# Reading a minibinder interface, mutation by mutation

The target is a sulfurtransferase from Gammaproteobacteria.

Target sequence: MNAVSPGADPAVDADGHLLDPQDWSREAAMQLAEREGLALDDRHWEILMAARDFYARFQRSPATRPLLKYLAQTLGPDKATSIYVMQLFGGGTQARTIARLAGLPKPPNCL

Starting minibinder sequence: QNISKEDFDFMMSLLRDYVTYEKRRIAQGGKQHLSPAEEDEKDDMLGLRDIGVSFFRRHGVDPDYLIRLLRNQ

The predicted pose of the binder on its target:
């Protein structure tokens, strides 16, 4: 059963990350977010696009600490706190959630 | 081929955070066994170093030299 329907769900691995990062689109991100009960608004998009910019510039998916530092530089300190990001993307695994929705590889757990 | 000032400053800030951590560990006499929370922090800080080291090395800048400069501040 290989049928691809219009608006088909993005192809993901077992952890929910896109199999091919080049298949990312804003629509794919919204579909992935809907599976988690998230409606992406401008605040989410700012962070997702900053994470994609980080990856394009530095060729690494940012773990939480580098991400917050980058957000402080690019979006300002008010939008670069663990609490702010947790309120938007959920607690505990926000760096993984952000990478998943931004179409990036899983950030390293220990790095 | 050139590193922008913004990228340079950001990546130096990652290396500086790592060196600050390193100095704190030395001041605390650290070589003892670490708690799970302390191990997580160590892994986070090594991750910051790895990102910075990888970046500078890729752009032809010696990251060991940069870390040495930061240690001497």

Every structure and outcome below is a computed prediction, and none has been measured in an experiment.

## Design 1: D43A

The binder's D43, on helix 2, makes no lasting contact with the target. True or false: relative to the starting design, D43A would favor binding?

True, in the prediction, and this design becomes the running best. A43 only grazes the target's N109, so the contacts do little to explain the gain.

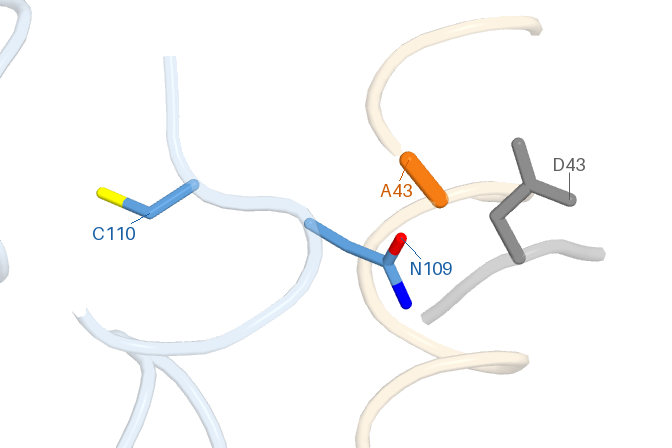
D43A near target residues N109 and C110, with the old side chain gray, the new one orange and the target's residues blue. Here and below, any dashes link polar atoms that lie close in one sampled model; the text counts only contacts that most of the models share.

## Design 2: L48D

L48, on binder helix 2, rests against the target's R65 and P66. Can L48D be regarded as beneficial for engaging the target?

No, it is predicted to be detrimental, and L48 stays. D48 still meets P66 and forms a salt bridge with R65, while the binder's S13 gains a backbone hydrogen bond to target K69. However, the binder's D44 loses its own bridge to R65. The mutation seems to give up a nonpolar surface merely to trade one ion pair for another.

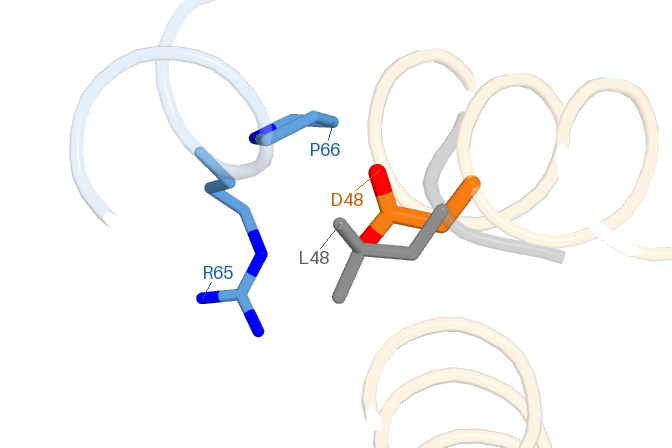
L48D beside target residues R65 and P66.

## Design 3: T20A and I26V

Neither T20 nor I26, both on binder helix 1, touches the target consistently. Suppose a colleague thinks that T20A with I26V binds more poorly than the running best. Would you agree?

Predicted binding is in fact comparable, and neither mutation is kept. The binder's D44 now leans on target R65, but A20 and V26 remain off the interface, which probably explains why so little changes.

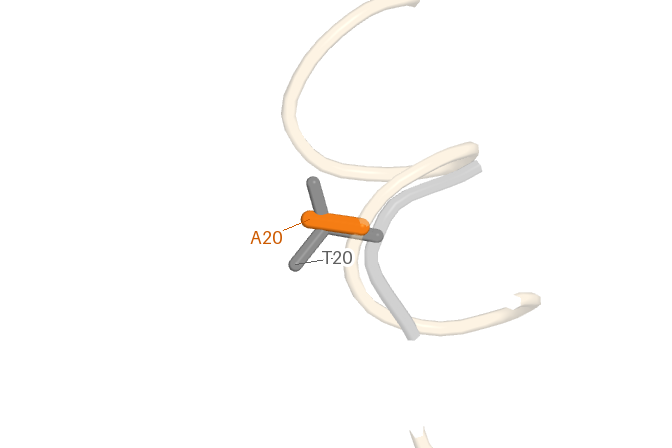
T20A, with no target residue near enough to show.

## Design 4: F10Y and L48Q

F10, on binder helix 1, nestles among the target's F54, F58, K69 and Y70, while the binder's L48 covers target R65 and P66. Would F10Y with L48Q tighten or loosen the grip?

The pair loosens the modelled grip and is set aside. Y10 keeps the old neighbors, reaches target Q73 and hydrogen-bonds to the backbone of P66. Q48 holds P66 but leaves R65, against which the binder's D44 now settles. Added polarity at either nonpolar position could be costly, but the two effects cannot be separated.

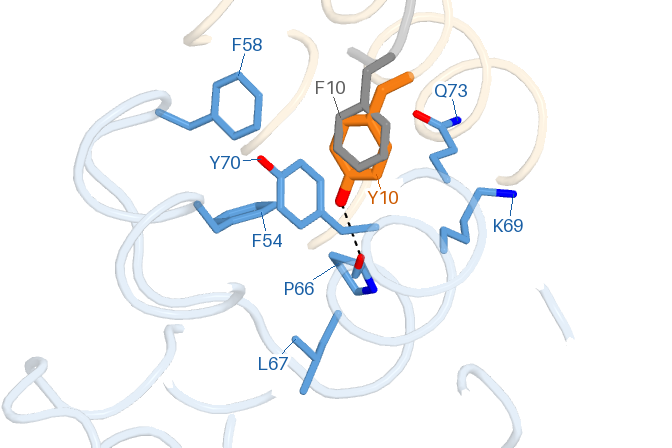
F10Y among target residues F54, F58, P66, K69, Y70 and Q73.

## Design 5: S13E and R58T

S13, on binder helix 1, brushes target K69. R58, on binder helix 2, hydrogen-bonds to the backbone of target F58, lies against target Q59 and sits near the like-charged target R60. In which direction, if any, does binding move with S13E and R58T?

Downward: predicted binding deteriorates, so the running best stands. E13 lies along K69 and forms a salt bridge with it, whereas T58 has no stable partner. The loss at binder position 58 may outweigh the new bridge, though neither mutation is tested alone.

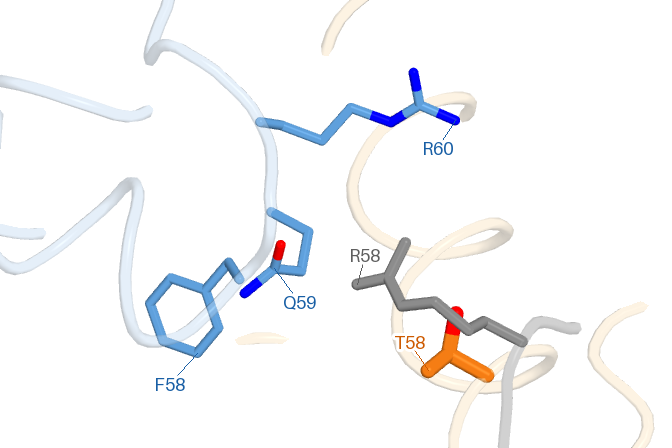
R58T near target residues F58, Q59 and R60.

## Design 6: S13A and R58W

Again the binder's S13 skims target K69, and its R58 reaches target F58 and Q59. What does S13A with R58W do to the strength of the complex?

It weakens the computed complex and is not kept. A13 still skims K69, but W58 finds no lasting contact, and the binder's I51 comes away from target R60. As in design 5, the result suggests, without proving, that a contact from binder position 58 is useful.

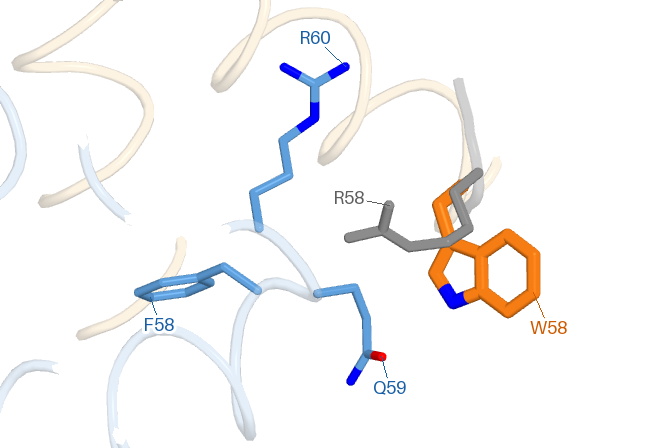
R58W near target residues F58, Q59 and R60.

## Design 7: I51T

I51, on binder helix 2, presses against the target's F54, R60 and P66. True or false: relative to the running best, I51T would favor binding?

True, as modelled, and I51T joins D43A in the running best. T51 retains only P66. Elsewhere, the binder's D44 settles against target R65 and its R58 leaves target Q59. A smaller, more polar side chain may sit more comfortably beside the target's R60 loop, but the contacts alone do not explain the gain.

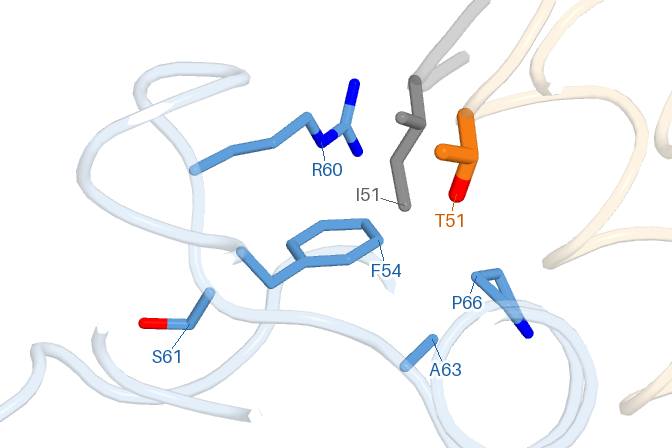
I51T with target residues F54, R60, S61, A63 and P66.

## Design 8: F10I

The ring of the binder's F10 contacts target F54, F58, K69 and Y70. Can F10I be considered beneficial for engaging the target?

No, it is predicted to be highly detrimental, so F10 remains. I10 meets the target's F58, Y70 and Q73 but loses F54 and K69. New contacts from binder M11 to target F54 and from binder R58 to target Q59 do not compensate. A short, branched side chain probably fills this aromatic site less well than a flat ring.

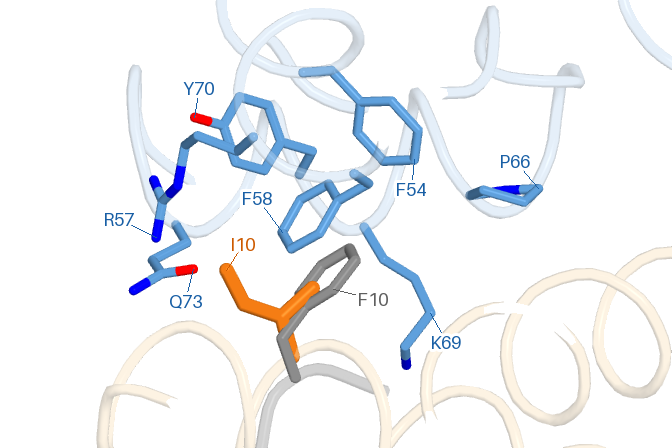
F10I among target residues including F54, F58, K69, Y70 and Q73.

## Design 9: L48K

The binder's L48 lies over target R65 and P66. Is a colleague justified in suspecting that L48K binds more poorly than the running best?

Yes, predicted binding is far poorer, and L48 is retained. K48 keeps both contacts but brings its positive charge close to target K69. Repulsion within this already basic patch is the likely cost.

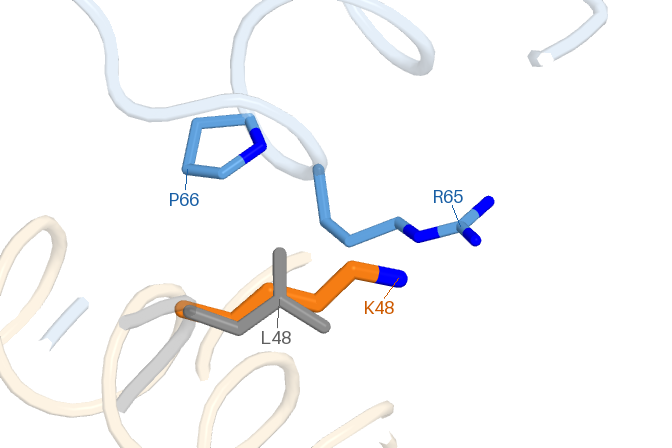
L48K beside target residues R65 and P66.

## Design 10: T51K

The binder's T51 rests on target P66. Would T51K tighten or loosen the grip on the target?

It loosens the predicted grip greatly, and T51 stays. The binder can no longer be placed reliably, so new contacts cannot be read. A long, positive side chain may be crowded here or repelled by target R60.

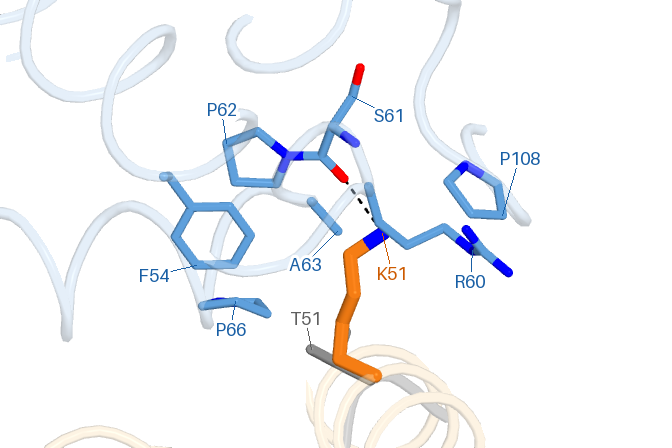
T51K with target residues including F54, R60, A63 and P66.

## Design 11: F10Q

The binder's F10 sits against target K69 and the rings of target F54, F58 and Y70. Which way, if at all, does F10Q shift binding?

Sharply downward in the prediction, so the mutation is dropped. No trustworthy bound arrangement emerges. A flexible, polar amide is presumably a poor substitute for a ring among these aromatic neighbors.

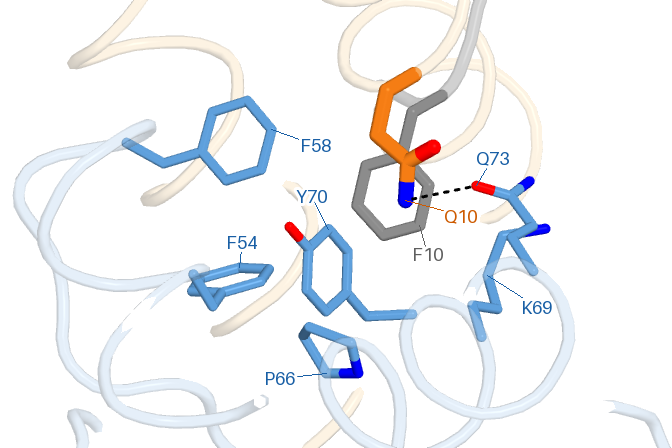
F10Q among target residues F54, F58, P66, K69, Y70 and Q73.

## Design 12: F10W

The binder's F10 still adjoins target F54, F58, K69 and Y70. What does F10W do to the strength of the complex?

Nothing notable is predicted, and the running best keeps F10. W10 preserves those contacts, adds target P66 and hydrogen-bonds to target Q73. The binder's S13 gains a hydrogen bond to K69, but its L48 loses P66. The site appears to accept a larger ring, with gains and losses roughly cancelling.

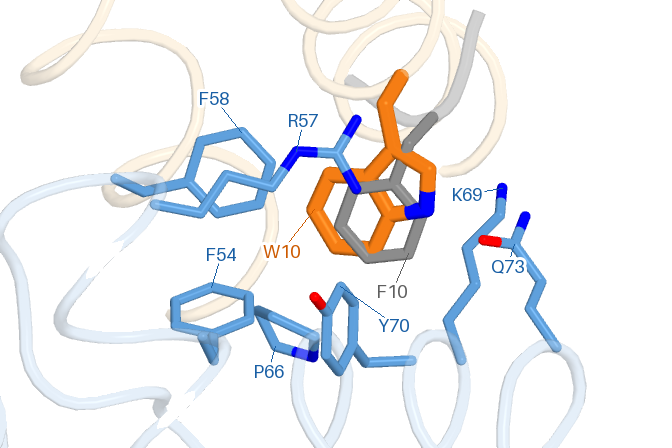
F10W among target residues including F54, F58, P66, Y70 and Q73.

## Design 13: D44Y and R58Q

D44, on binder helix 2, lies against target R65 and forms a salt bridge with it. The binder's R58 hydrogen-bonds to the backbone of target F58. True or false: D44Y with R58Q would favor binding over the running best?

True, by the computation, and both mutations are carried forward. Y44 spreads across the target's T64, R65 and L111. Q58 hydrogen-bonds to target R60, and the binder's S54 gains a backbone hydrogen bond to that same arginine. Broader packing and a neutral partner for R60 may both help, but their shares are unknown.

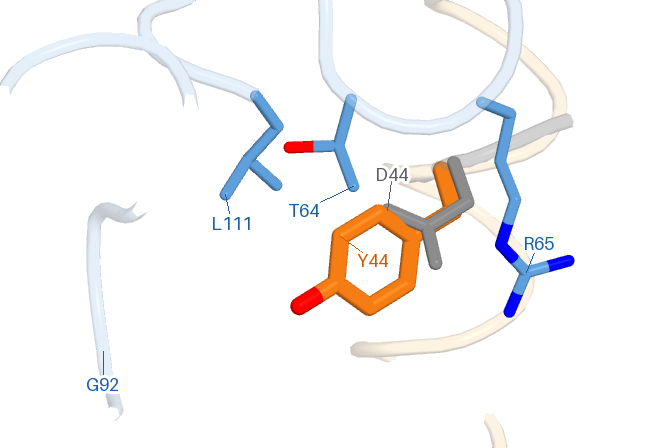
D44Y with target residues T64, R65, G92 and L111.

## Design 14: T20A and T51I

The binder's T20 has no regular target partner, and its T51 touches target P66. Can T20A with T51I be regarded as beneficial?

No, the pair is predicted to be severely detrimental and is rejected. No dependable placement emerges, so contacts offer no explanation. A20 and I51 coexist without harm in design 3, which suggests that their effect depends on the rest of the binder, now carrying Y44 and Q58. Position 51 is the likelier cause because it faces the target, but it is not isolated here.

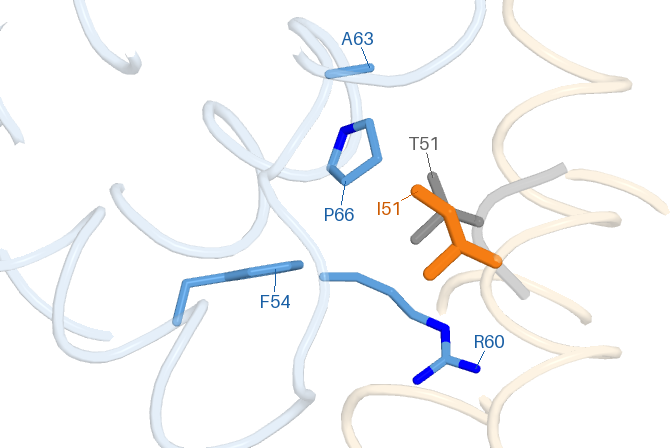
T51I with target residues F54, R60, A63 and P66.

## Design 15: D50Q

D50, on binder helix 2, forms a salt bridge with target R60 in the starting design but now only grazes target N109. A colleague expects D50Q to bind more poorly than the running best. Is that so?

No, modelled binding is comparable, and D50 stays. Q50 makes only glancing contact with target P108 and C110, so this position probably contributes little in the running best.

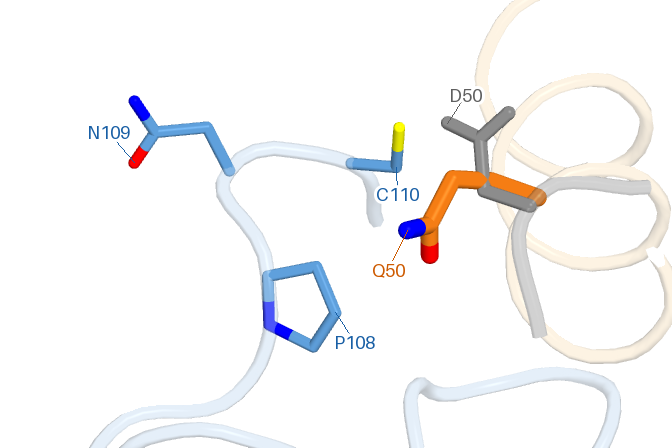
D50Q near target residues P108, N109 and C110.

## Design 16: D7Y and L14K

On binder helix 1, D7 lies against target R57 and F58 and forms a salt bridge with R57, while L14 contacts target P66 and K69. Would D7Y with L14K tighten or loosen the grip?

They are predicted to loosen it drastically, and neither is kept. The binder's position becomes uncertain. Removing an ion pair and replacing a leucine with a positive charge near K69 are both plausible causes.

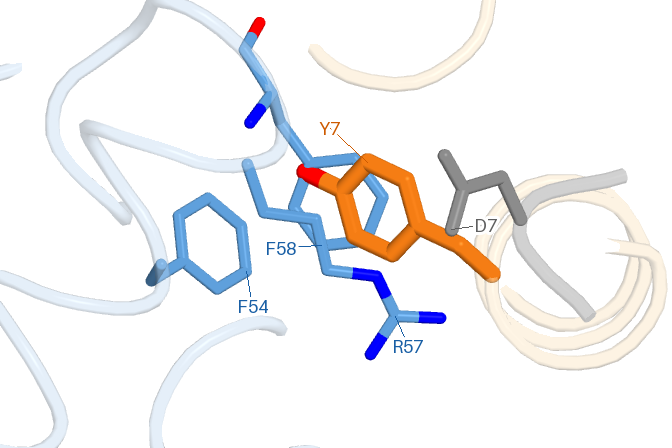
D7Y, laid onto the earlier design's pose, with target residues F54, R57 and F58.

## Design 17: Y44I

The binder's Y44 spans target T64, R65 and L111. In which direction, if any, does Y44I move binding?

Steeply downward, as computed, so Y44 remains. I44 holds only R65. This single mutation suggests that tyrosine's reach to T64 and L111 matters, and that being nonpolar is not enough.

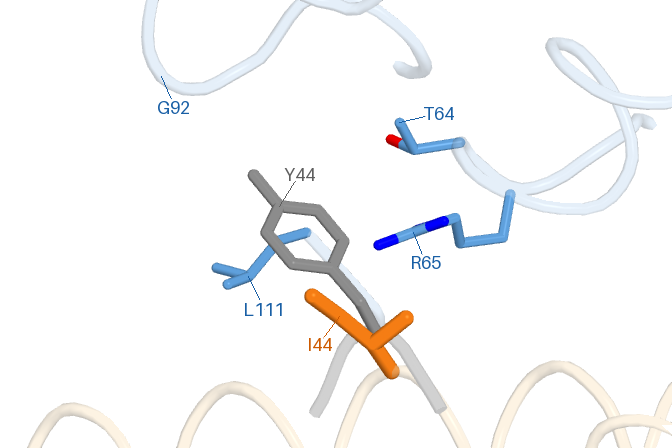
Y44I with target residues T64, R65, G92 and L111.

## What this target wants from a binder

Design 13 is the best overall. It carries D43A, D44Y, I51T and R58Q, and is predicted to bind far better than the start, with a confidently modelled interface.

Final sequence: QNISKEDFDFMMSLLRDYVTYEKRRIAQGGKQHLSPAEEDEKAYMLGLRDTGVSFFRQHGVDPDYLIRLLRNQ

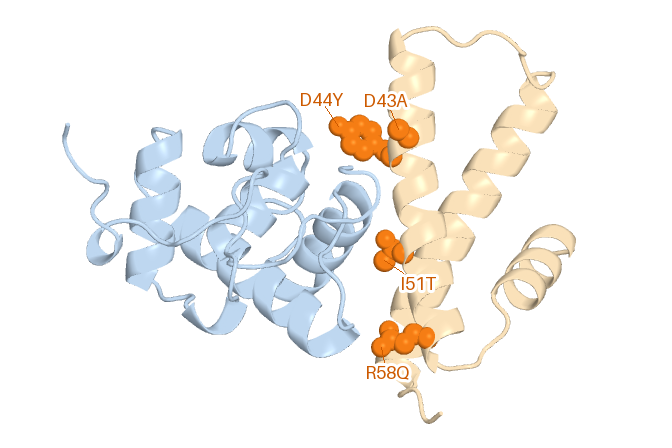
The final complex, with the target pale blue, the binder pale orange and the side chains that differ from the start as orange spheres.

On binder helix 1, the predictions favor an aromatic ring, F or W, at position 10, set among target F54, F58, K69 and Y70. Around it, the best design keeps acidic D7 and D17 paired with target R57 and K69, and nonpolar L14 against target P66 and K69, although none of these is varied alone.

On binder helix 2, they favor tyrosine at 44 to span target T64, R65 and L111, leucine at 48 over target R65 and P66, and a compact threonine at 51. Alanine is preferred to aspartate at 43. Neutral hydrogen-bonding residues at 54 and 58 appear to suit target R60.

The predictions argue against non-aromatic replacements at binder position 10, isoleucine in place of Y44, either charge at 48 and lysine at 51. Although this face of the target is rich in arginine and lysine, a new salt bridge seems to be no substitute for well-fitted packing.